Q: The target is a DUF4382 domain-containing protein, or possibly one domain of it: MRQLIALAGILLLISACKHDDNEPIRKFTSFQVDSLIVLAEDPTAVLTPANLTDNDATNDYPVLNILATGNHDETVQFSLISETENIQTGDYSSTIYGNAFQLGFAGLDYNLQANFNYGTLNLHITKVIDTLIEGSFDGELVDTTGTISPKPLVKGFLRVVFKRDTL

The starting design is an 88-residue minibinder: MSDDARIARATVRDADGRAREAEAVVFEDDDDGVEAIQVLSDPDPDDPDVSREIDGITLSMPQSALDDVESVTVERDGDDVTVTLSDE

Co-folded model of the target and the binder:
Amino acid sequence: MRQLIALAGILLLISACKHDDNEPIRKFTSFQVDSLIVLAEDPTAVLTPANLTDNDATNDYPVLNILATGNHDETVQFSLISETENIQTGDYSSTIYGNAFQLGFAGLDYNLQANFNYGTLNLHITKVIDTLIEGSFDGELVDTTGTISPKPLVKGFLRVVFKRDTL
Amino acid sequence: MSDDARIARATVRDADGRAREAEAVVFEDDDDGVEAIQVLSDPDPDDPDVSREIDGITLSMPQSALDDVESVTVERDGDDVTVTLSDE
Repeated sequence: MRQLIALAGILLLISACKHDDNEPIRKFTSFQVDSLIVLAEDPTAVLTPANLTDNDATNDYPVLNILATGNHDETVQFSLISETENIQTGDYSSTIYGNAFQLGFAGLDYNLQANFNYGTLNLHITKVIDTLIEGSFDGELVDTTGTISPKPLVKGFLRVVFKRDTL
Repeated sequence: MSDDARIARATVRDADGRAREAEAVVFEDDDDGVEAIQVLSDPDPDDPDVSREIDGITLSMPQSALDDVESVTVERDGDDVTVTLSDE
């Protein structure tokens, strides 16, 4: 009786671990560029705190950097300026200097981008729960080499969990 | 900017009446309802996701799931959606 109870207890623990409802939420970014669909799983997201103790004004705001690899080896990057160390819902569009999006393709020498100087990124963070961020985005991407015409960016979605960097 | 994008549980019904569940990104307009659904699938280089507009709805899902589809109906049940694909 005791040995059966102990064995059943061990089996229940193993089953609970295998049936783990607290598995990490799916983290990804997806979007469409012209007719190309990009899905990038498990982005790396790091919030770098502001550094107000050096003479470099370019790091006086927290920056959320998001990096991901698309399913066809695309390189996906966001840089988003936060007003505070606590990222908030709101507008992170390229009309604000420092907010940027970049898309690269394996084996090609051009990048598509949207930033303050080139293209347009409209990005809205719609949910923040601790370190979990969701948002939607669209815009227009511009080739930095002039090889191809600007491309529409549509149906953008991201869900990431960021880590806070240390100074 | 996409208007309202959210994650939802989707039930996808094929033309044979078979159903499967998946996560999806649902793009909605307050005035126009559901405009797009991206069904989240595991990547398959031999069956890549494609985008098709059918009945005014942009669907993103594996190419094989859309090859013979002629119409689509999307129904909302709270936060969930049901996508019904038809070959007619």

Where do they meet?

A: Mostly across the target's strands. Binder I7 and V25 rest against the target's aromatic pair, F28 and F157, and binder L40 against R26 and F28. Binder F27 and A36 meet target K155, while binder Q38 hydrogen-bonds to S30 and the K155 backbone. All structures and binding effects here come from computation, not measurement.

Q: After I7L and F27Y, does the binder attach better?

A: No, it is predicted to attach less well. Originally, I7 in strand 1 touches target F28, F157 and R159, and F27 in strand 2 lies against K155. Leucine moves a branch and tyrosine adds a hydroxyl. Either might spoil the fit, but the mutant has no reliable pose to inspect.

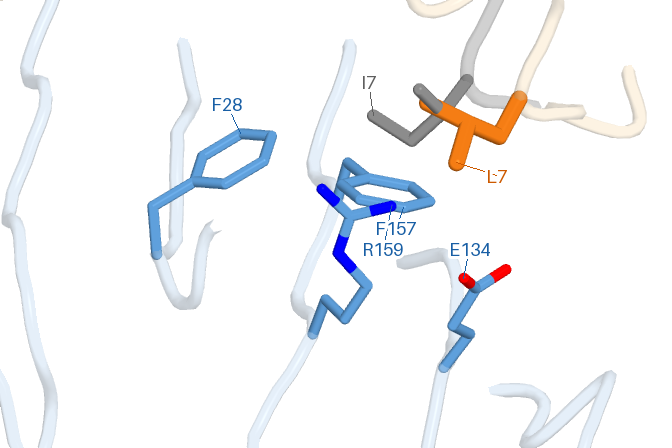
I7L beside target F28, E134, F157 and R159, with the old side chain gray, the new one orange and target residues blue. Each close-up shows one of several predicted models, with close polar atoms joined by dashes; the discussion ignores those that don't recur across predictions.

Q: Do M1L and A5W weaken or strengthen binding?

A: They weaken predicted binding. Loop residue M1 originally contacts target N122 and H124, while A5 in strand 1 grazes S136 and F157. Tryptophan may be too bulky there, though the mutant's placement is uncertain and either swap could be responsible.

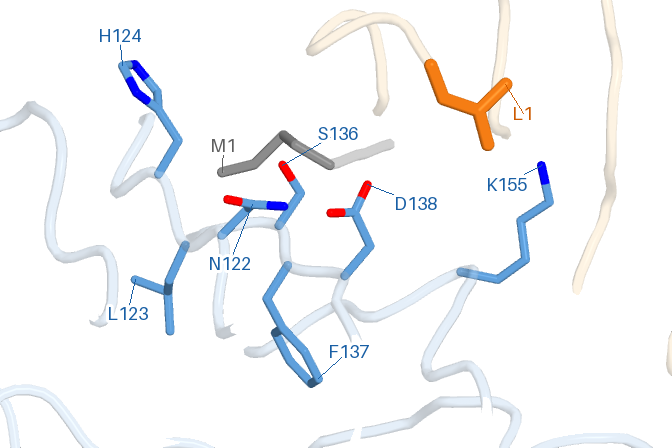
M1L overlaid on the earlier pose, near target N122, H124 and S136.

Q: Is the interaction likely to be reinforced by V25A and F27Y?

A: No, it is predicted to be severely undermined, with no clear docking position. Alanine in strand 2 would remove carbon that V25 sets against target F28 and F157, but the added hydroxyl near target K155 may also contribute.

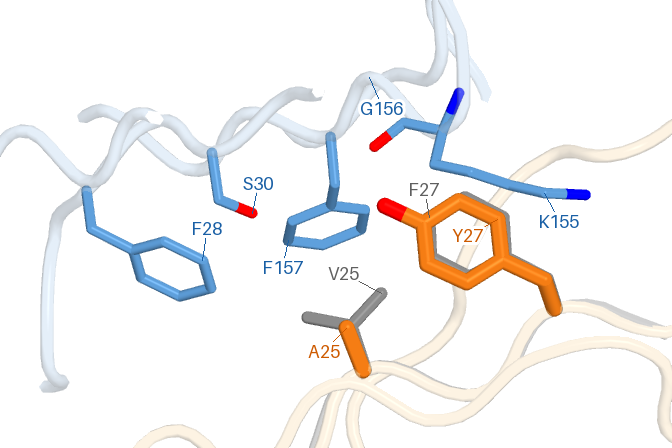
V25A and F27Y overlaid on the earlier pose, near target F28, K155 and F157.

Q: Could E21D boost affinity?

A: No, it is expected to reduce it. The swap keeps the charge but shortens a strand 2 side chain that has no consistent target contact. The pose becomes uncertain, and the contacts don't explain why.

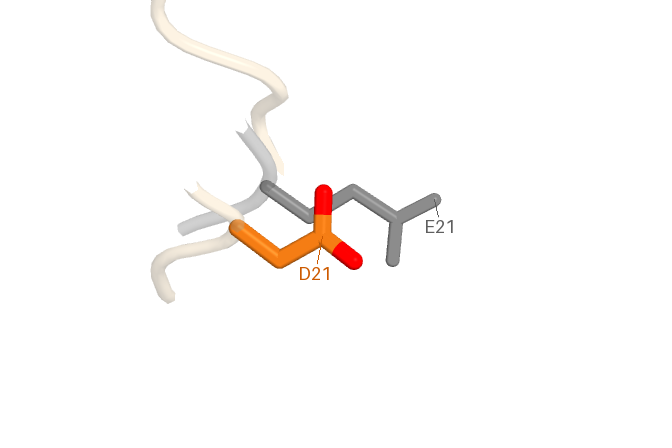
E21D, with no target residue close enough to draw.

Q: Suppose F27E and S51E are present. Is this a poorer binder?

A: Yes, a far poorer one in the prediction, with no dependable pose. F27 loses the ring that meets target K155, and S51 in strand 4 becomes charged beside target I37. Glutamate could pair with lysine, but lost packing or charge against a nonpolar surface may outweigh that.

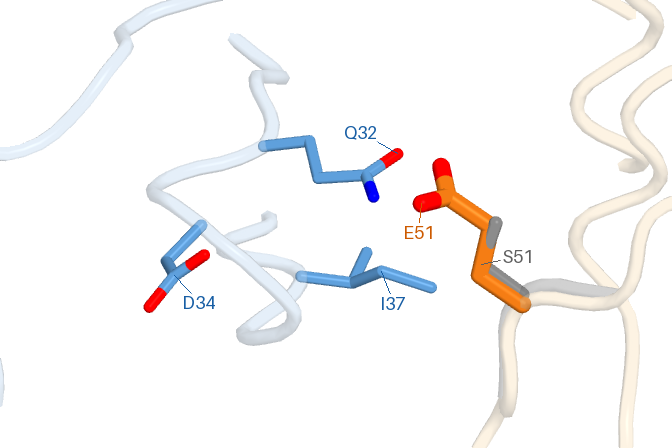
S51E overlaid on the earlier pose, near target Q32, D34 and I37.

Q: Does the binder attach better with S51T alone?

A: No, its modelled attachment is weaker. Threonine adds a methyl group where serine meets target I37. Both replacements here are larger than serine, so room may be limited, although neither mutant can be placed reliably.

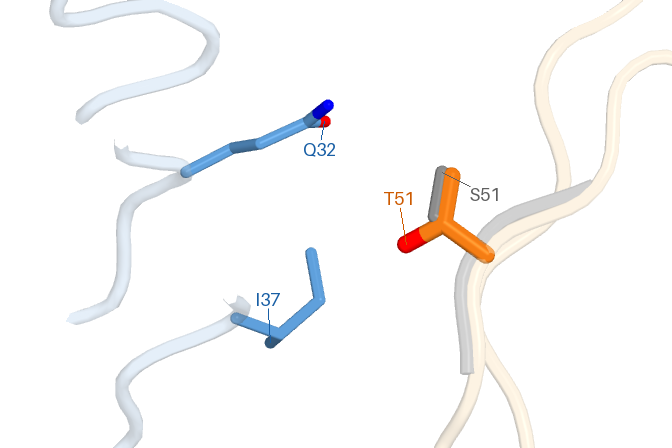
S51T beside target Q32 and I37.

Q: Does V26I weaken or strengthen binding?

A: It weakens computed binding and leaves the pose unresolved. V26 sits between two contacting residues in strand 2 but has no regular target partner itself, so the contacts offer no explanation. The starting design is still the current lead.

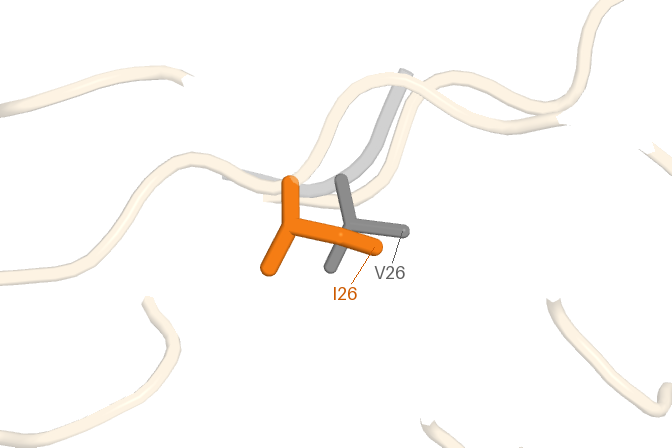
V26I, with no target residue within drawing range.

Q: Is S41A likely to reinforce the interaction?

A: Yes, it is predicted to reinforce it greatly, and this mutant becomes the current lead. In strand 3, S41 only brushes target R26 and L39, whereas A41 hydrogen-bonds to R26 through its own backbone. The pose shifts: binder E23 gains a salt bridge to target R159, and binder D49 gains one to R26. Binder P43 moves from target N71 to R26, and binder I7 loses F28. Removing the hydroxyl may let the strand settle into a position that suits both arginines.

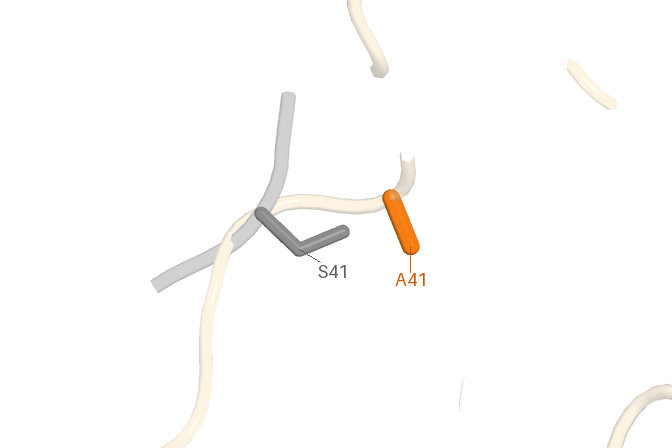
S41A, with the old binder overlaid on the new pose and no target residue close enough to draw.

Q: With S41A carried forward, could A5H and I7E boost affinity?

A: No, predicted affinity falls sharply, and no reliable pose emerges. Both strand 1 residues lie against target F157 in the current lead, with I7 also reaching R159. Polar replacements probably suit that aromatic surface poorly, despite the nearby arginine.

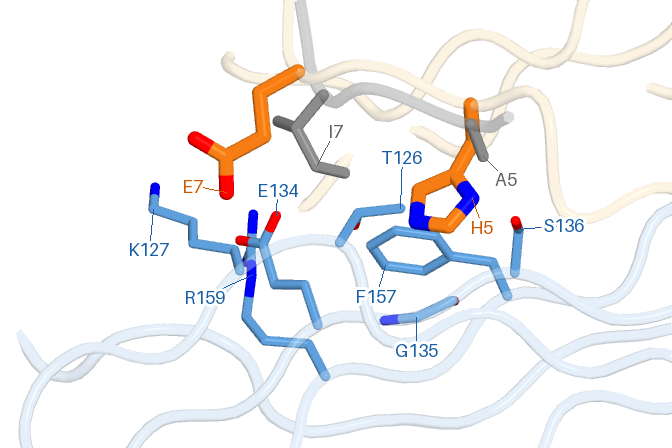
A5H and I7E overlaid on the earlier pose, near target E134, F157 and R159.

Q: Suppose V12I is added. Does the binder become poorer?

A: Yes, much poorer, according to the prediction. Neither side chain at this strand 1 position holds a target contact. Elsewhere, the backbone of binder D49 loses its hydrogen bond to target N71, which suggests an indirect effect but hardly explains its size.

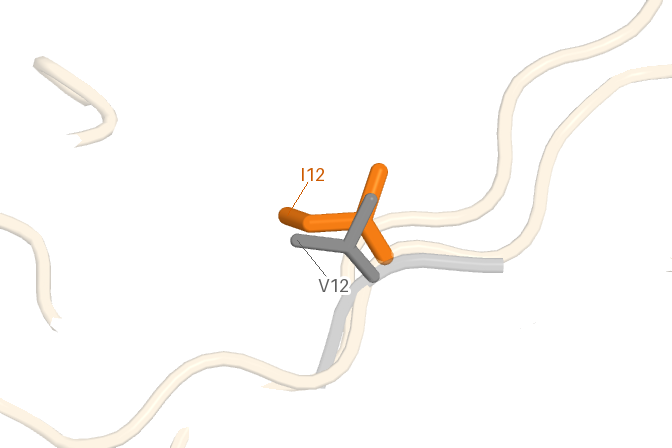
V12I, with no target residue near enough to show.

Q: After D4A and S60A, is attachment better?

A: No, it is expected to be far weaker, and the pose is left in doubt. Loop residue D4 only skims target H124 and S136, as S60 in strand 5 does L39. Both swaps remove polar groups, but such faint contacts don't account for so large a loss.

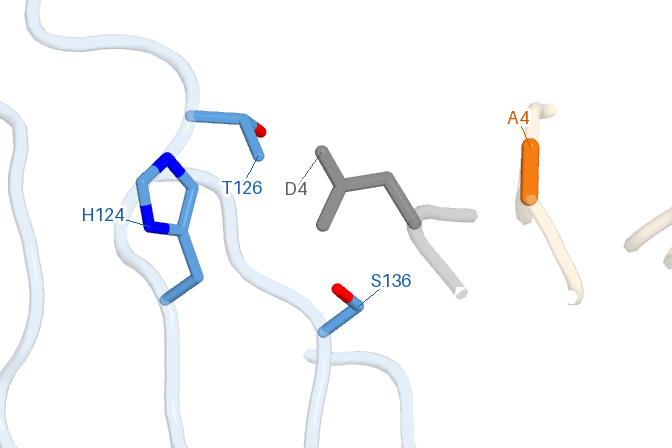
D4A beside target H124, T126 and S136.

Q: Do E23Q and P43Y weaken or strengthen binding?

A: They weaken it in the prediction. In strand 2, neutral Q23 gives up the salt bridge to target R159 and only grazes that residue, R26 and the target's own E23. Loop residue Y43 leaves target R26 to lie against N71 and hydrogen-bond to its backbone, while binder I7 regains F28. These gains apparently don't repay the lost arginine contacts.

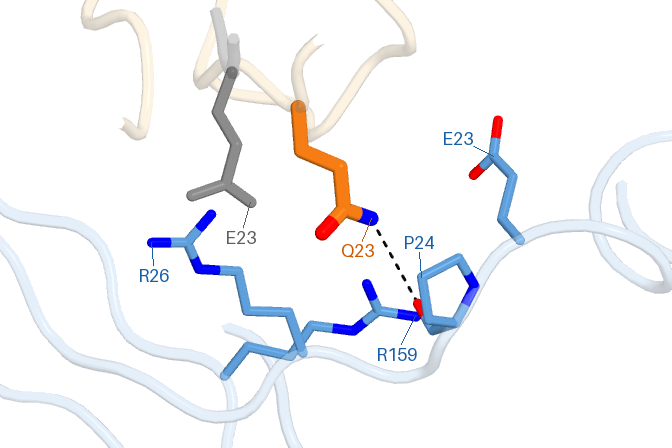
E23Q, with the old binder overlaid on the new pose, near target E23, P24, R26 and R159.

Q: Is the interaction likely to be reinforced by S60T?

A: No, the modelled interaction is undermined. T60 brushes target I37 as well as L39. New hydrogen bonds link binder Q38 and G56 to target K155, and binder T58 to Q32, and binder D49 moves clear of the like-charged target E41. However, target R26 loses both its contact with binder L40 and its salt bridge with D49, which may matter more than all those gains.

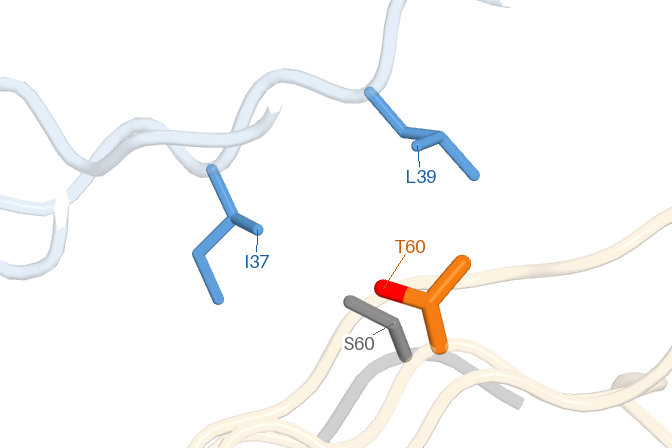
S60T beside target I37 and L39.

Q: Could I7Y and F27I boost affinity?

A: No, computed affinity drops steeply, with no trustworthy pose. Tyrosine brings a large ring to where I7 fits against target F157 and R159, while isoleucine replaces the flat ring that F27 lays over K155 and G156. Shape may matter as much as nonpolar character, though the two effects can't be separated.

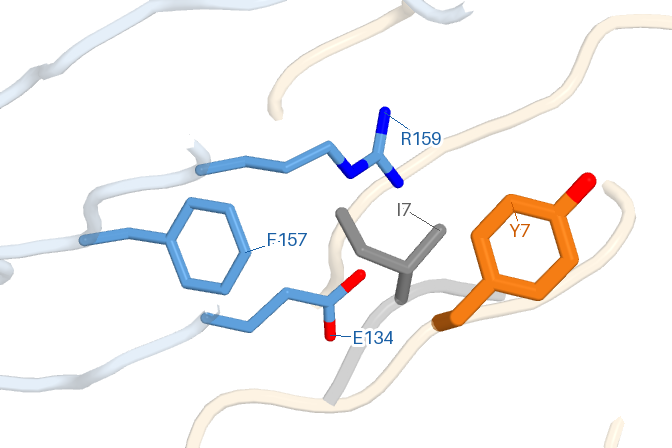
I7Y overlaid on the earlier pose, near target E134, F157 and R159.

Q: Suppose I7A and P43I are present. Is the binder poorer?

A: Yes, it is predicted to be much poorer. A7 still touches target F157 but falls short of R159, and I43 meets target E41 and N71 instead of R26. The pose shifts, giving binder D3 a salt bridge to target K155 and binder L40 a backbone hydrogen bond to R26. Meanwhile binder F27 loses target G156, and binder D49 escapes the repulsion of target E41 but loses its bridge to R26. Again, a looser hold on the arginines may be the cost.

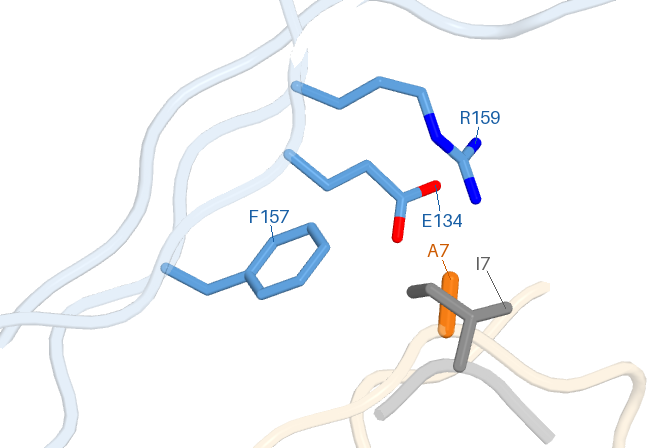
I7A beside target E134, F157 and R159.

Q: After V12I and M61I together, does the binder attach better?

A: Yes, it is predicted to attach better, and both swaps join S41A in the current lead. Neither position 12 nor position 61, in strand 5, has a lasting target contact before or after, so the contacts don't explain the gain. Since V12I alone does far worse, M61I makes the difference in this pairing, perhaps through packing within the binder. Its effect alone is unknown.

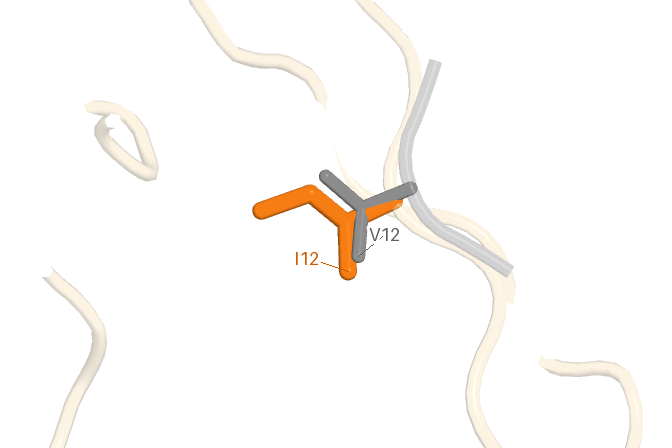
V12I, with the old binder overlaid on the new pose and no target residue near enough to draw.

Q: Do A22F and G56I weaken or strengthen binding?

A: They greatly weaken predicted binding, and the mutant can't be placed reliably. Neither A22 in strand 2 nor G56 in a loop regularly touches the target, so no lost contact explains it. Both swaps add considerable bulk, and replacing glycine restricts the backbone, so crowding or a strained loop is plausible.

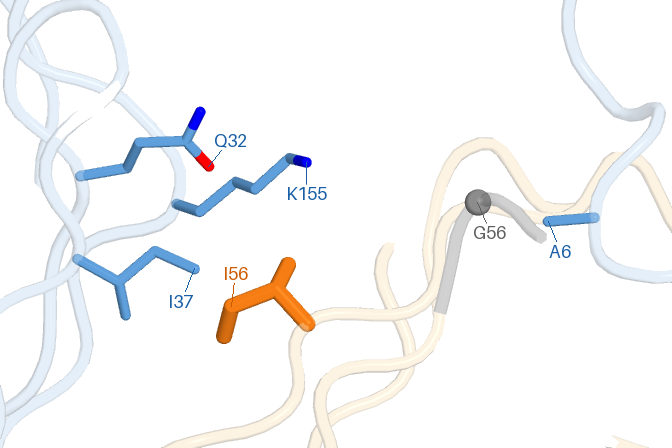
G56I overlaid on the earlier pose, near target Q32, I37 and K155.

Q: Which design is best overall?

A: The one carrying V12I, S41A and M61I, which has a confidently modelled interface and is predicted to bind far better than the start: MSDDARIARATIRDADGRAREAEAVVFEDDDDGVEAIQVLADPDPDDPDVSREIDGITLSIPQSALDDVESVTVERDGDDVTVTLSDE

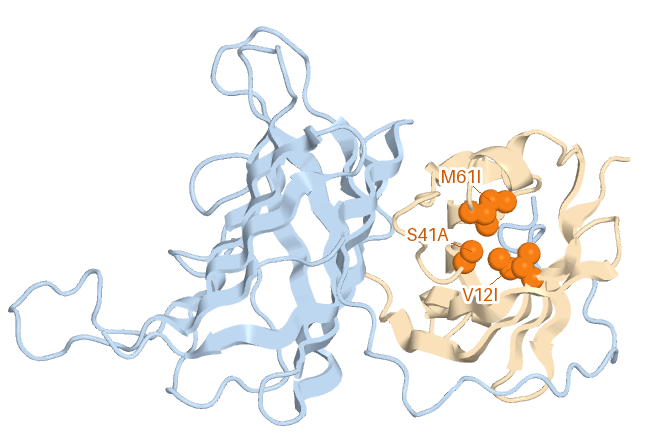
The final complex, with the target pale blue, the binder pale orange and the side chains changed by V12I, S41A and M61I as orange spheres.

Q: What does this target want from a binder?

A: The predictions favor a closely fitted nonpolar center. Binder A5, I7 and V25 cover target F157, V25 and L40 cover F28, and the ring of F27 lies over K155 and G156. Mutants that change size, shape or polarity at positions 5, 7, 25 or 27 all fare worse, though each carries two swaps.

Around that center, they favor acidic partners for the target's basic residues: binder E23 for R159, D49 for R26 and E53 for K155, with Q38 hydrogen-bonding to target S30. Target R26 seems especially valuable, since binder L40, P43 and the backbone of A41 also meet it. Alanine is favored at binder position 41, and a small serine at 51, beside target I37.

The predictions argue against trading the arginine salt bridges for extra hydrogen bonds, and against assuming that positions away from the target are free to change. Isoleucine at binder position 12, for example, is favored only alongside isoleucine at 61.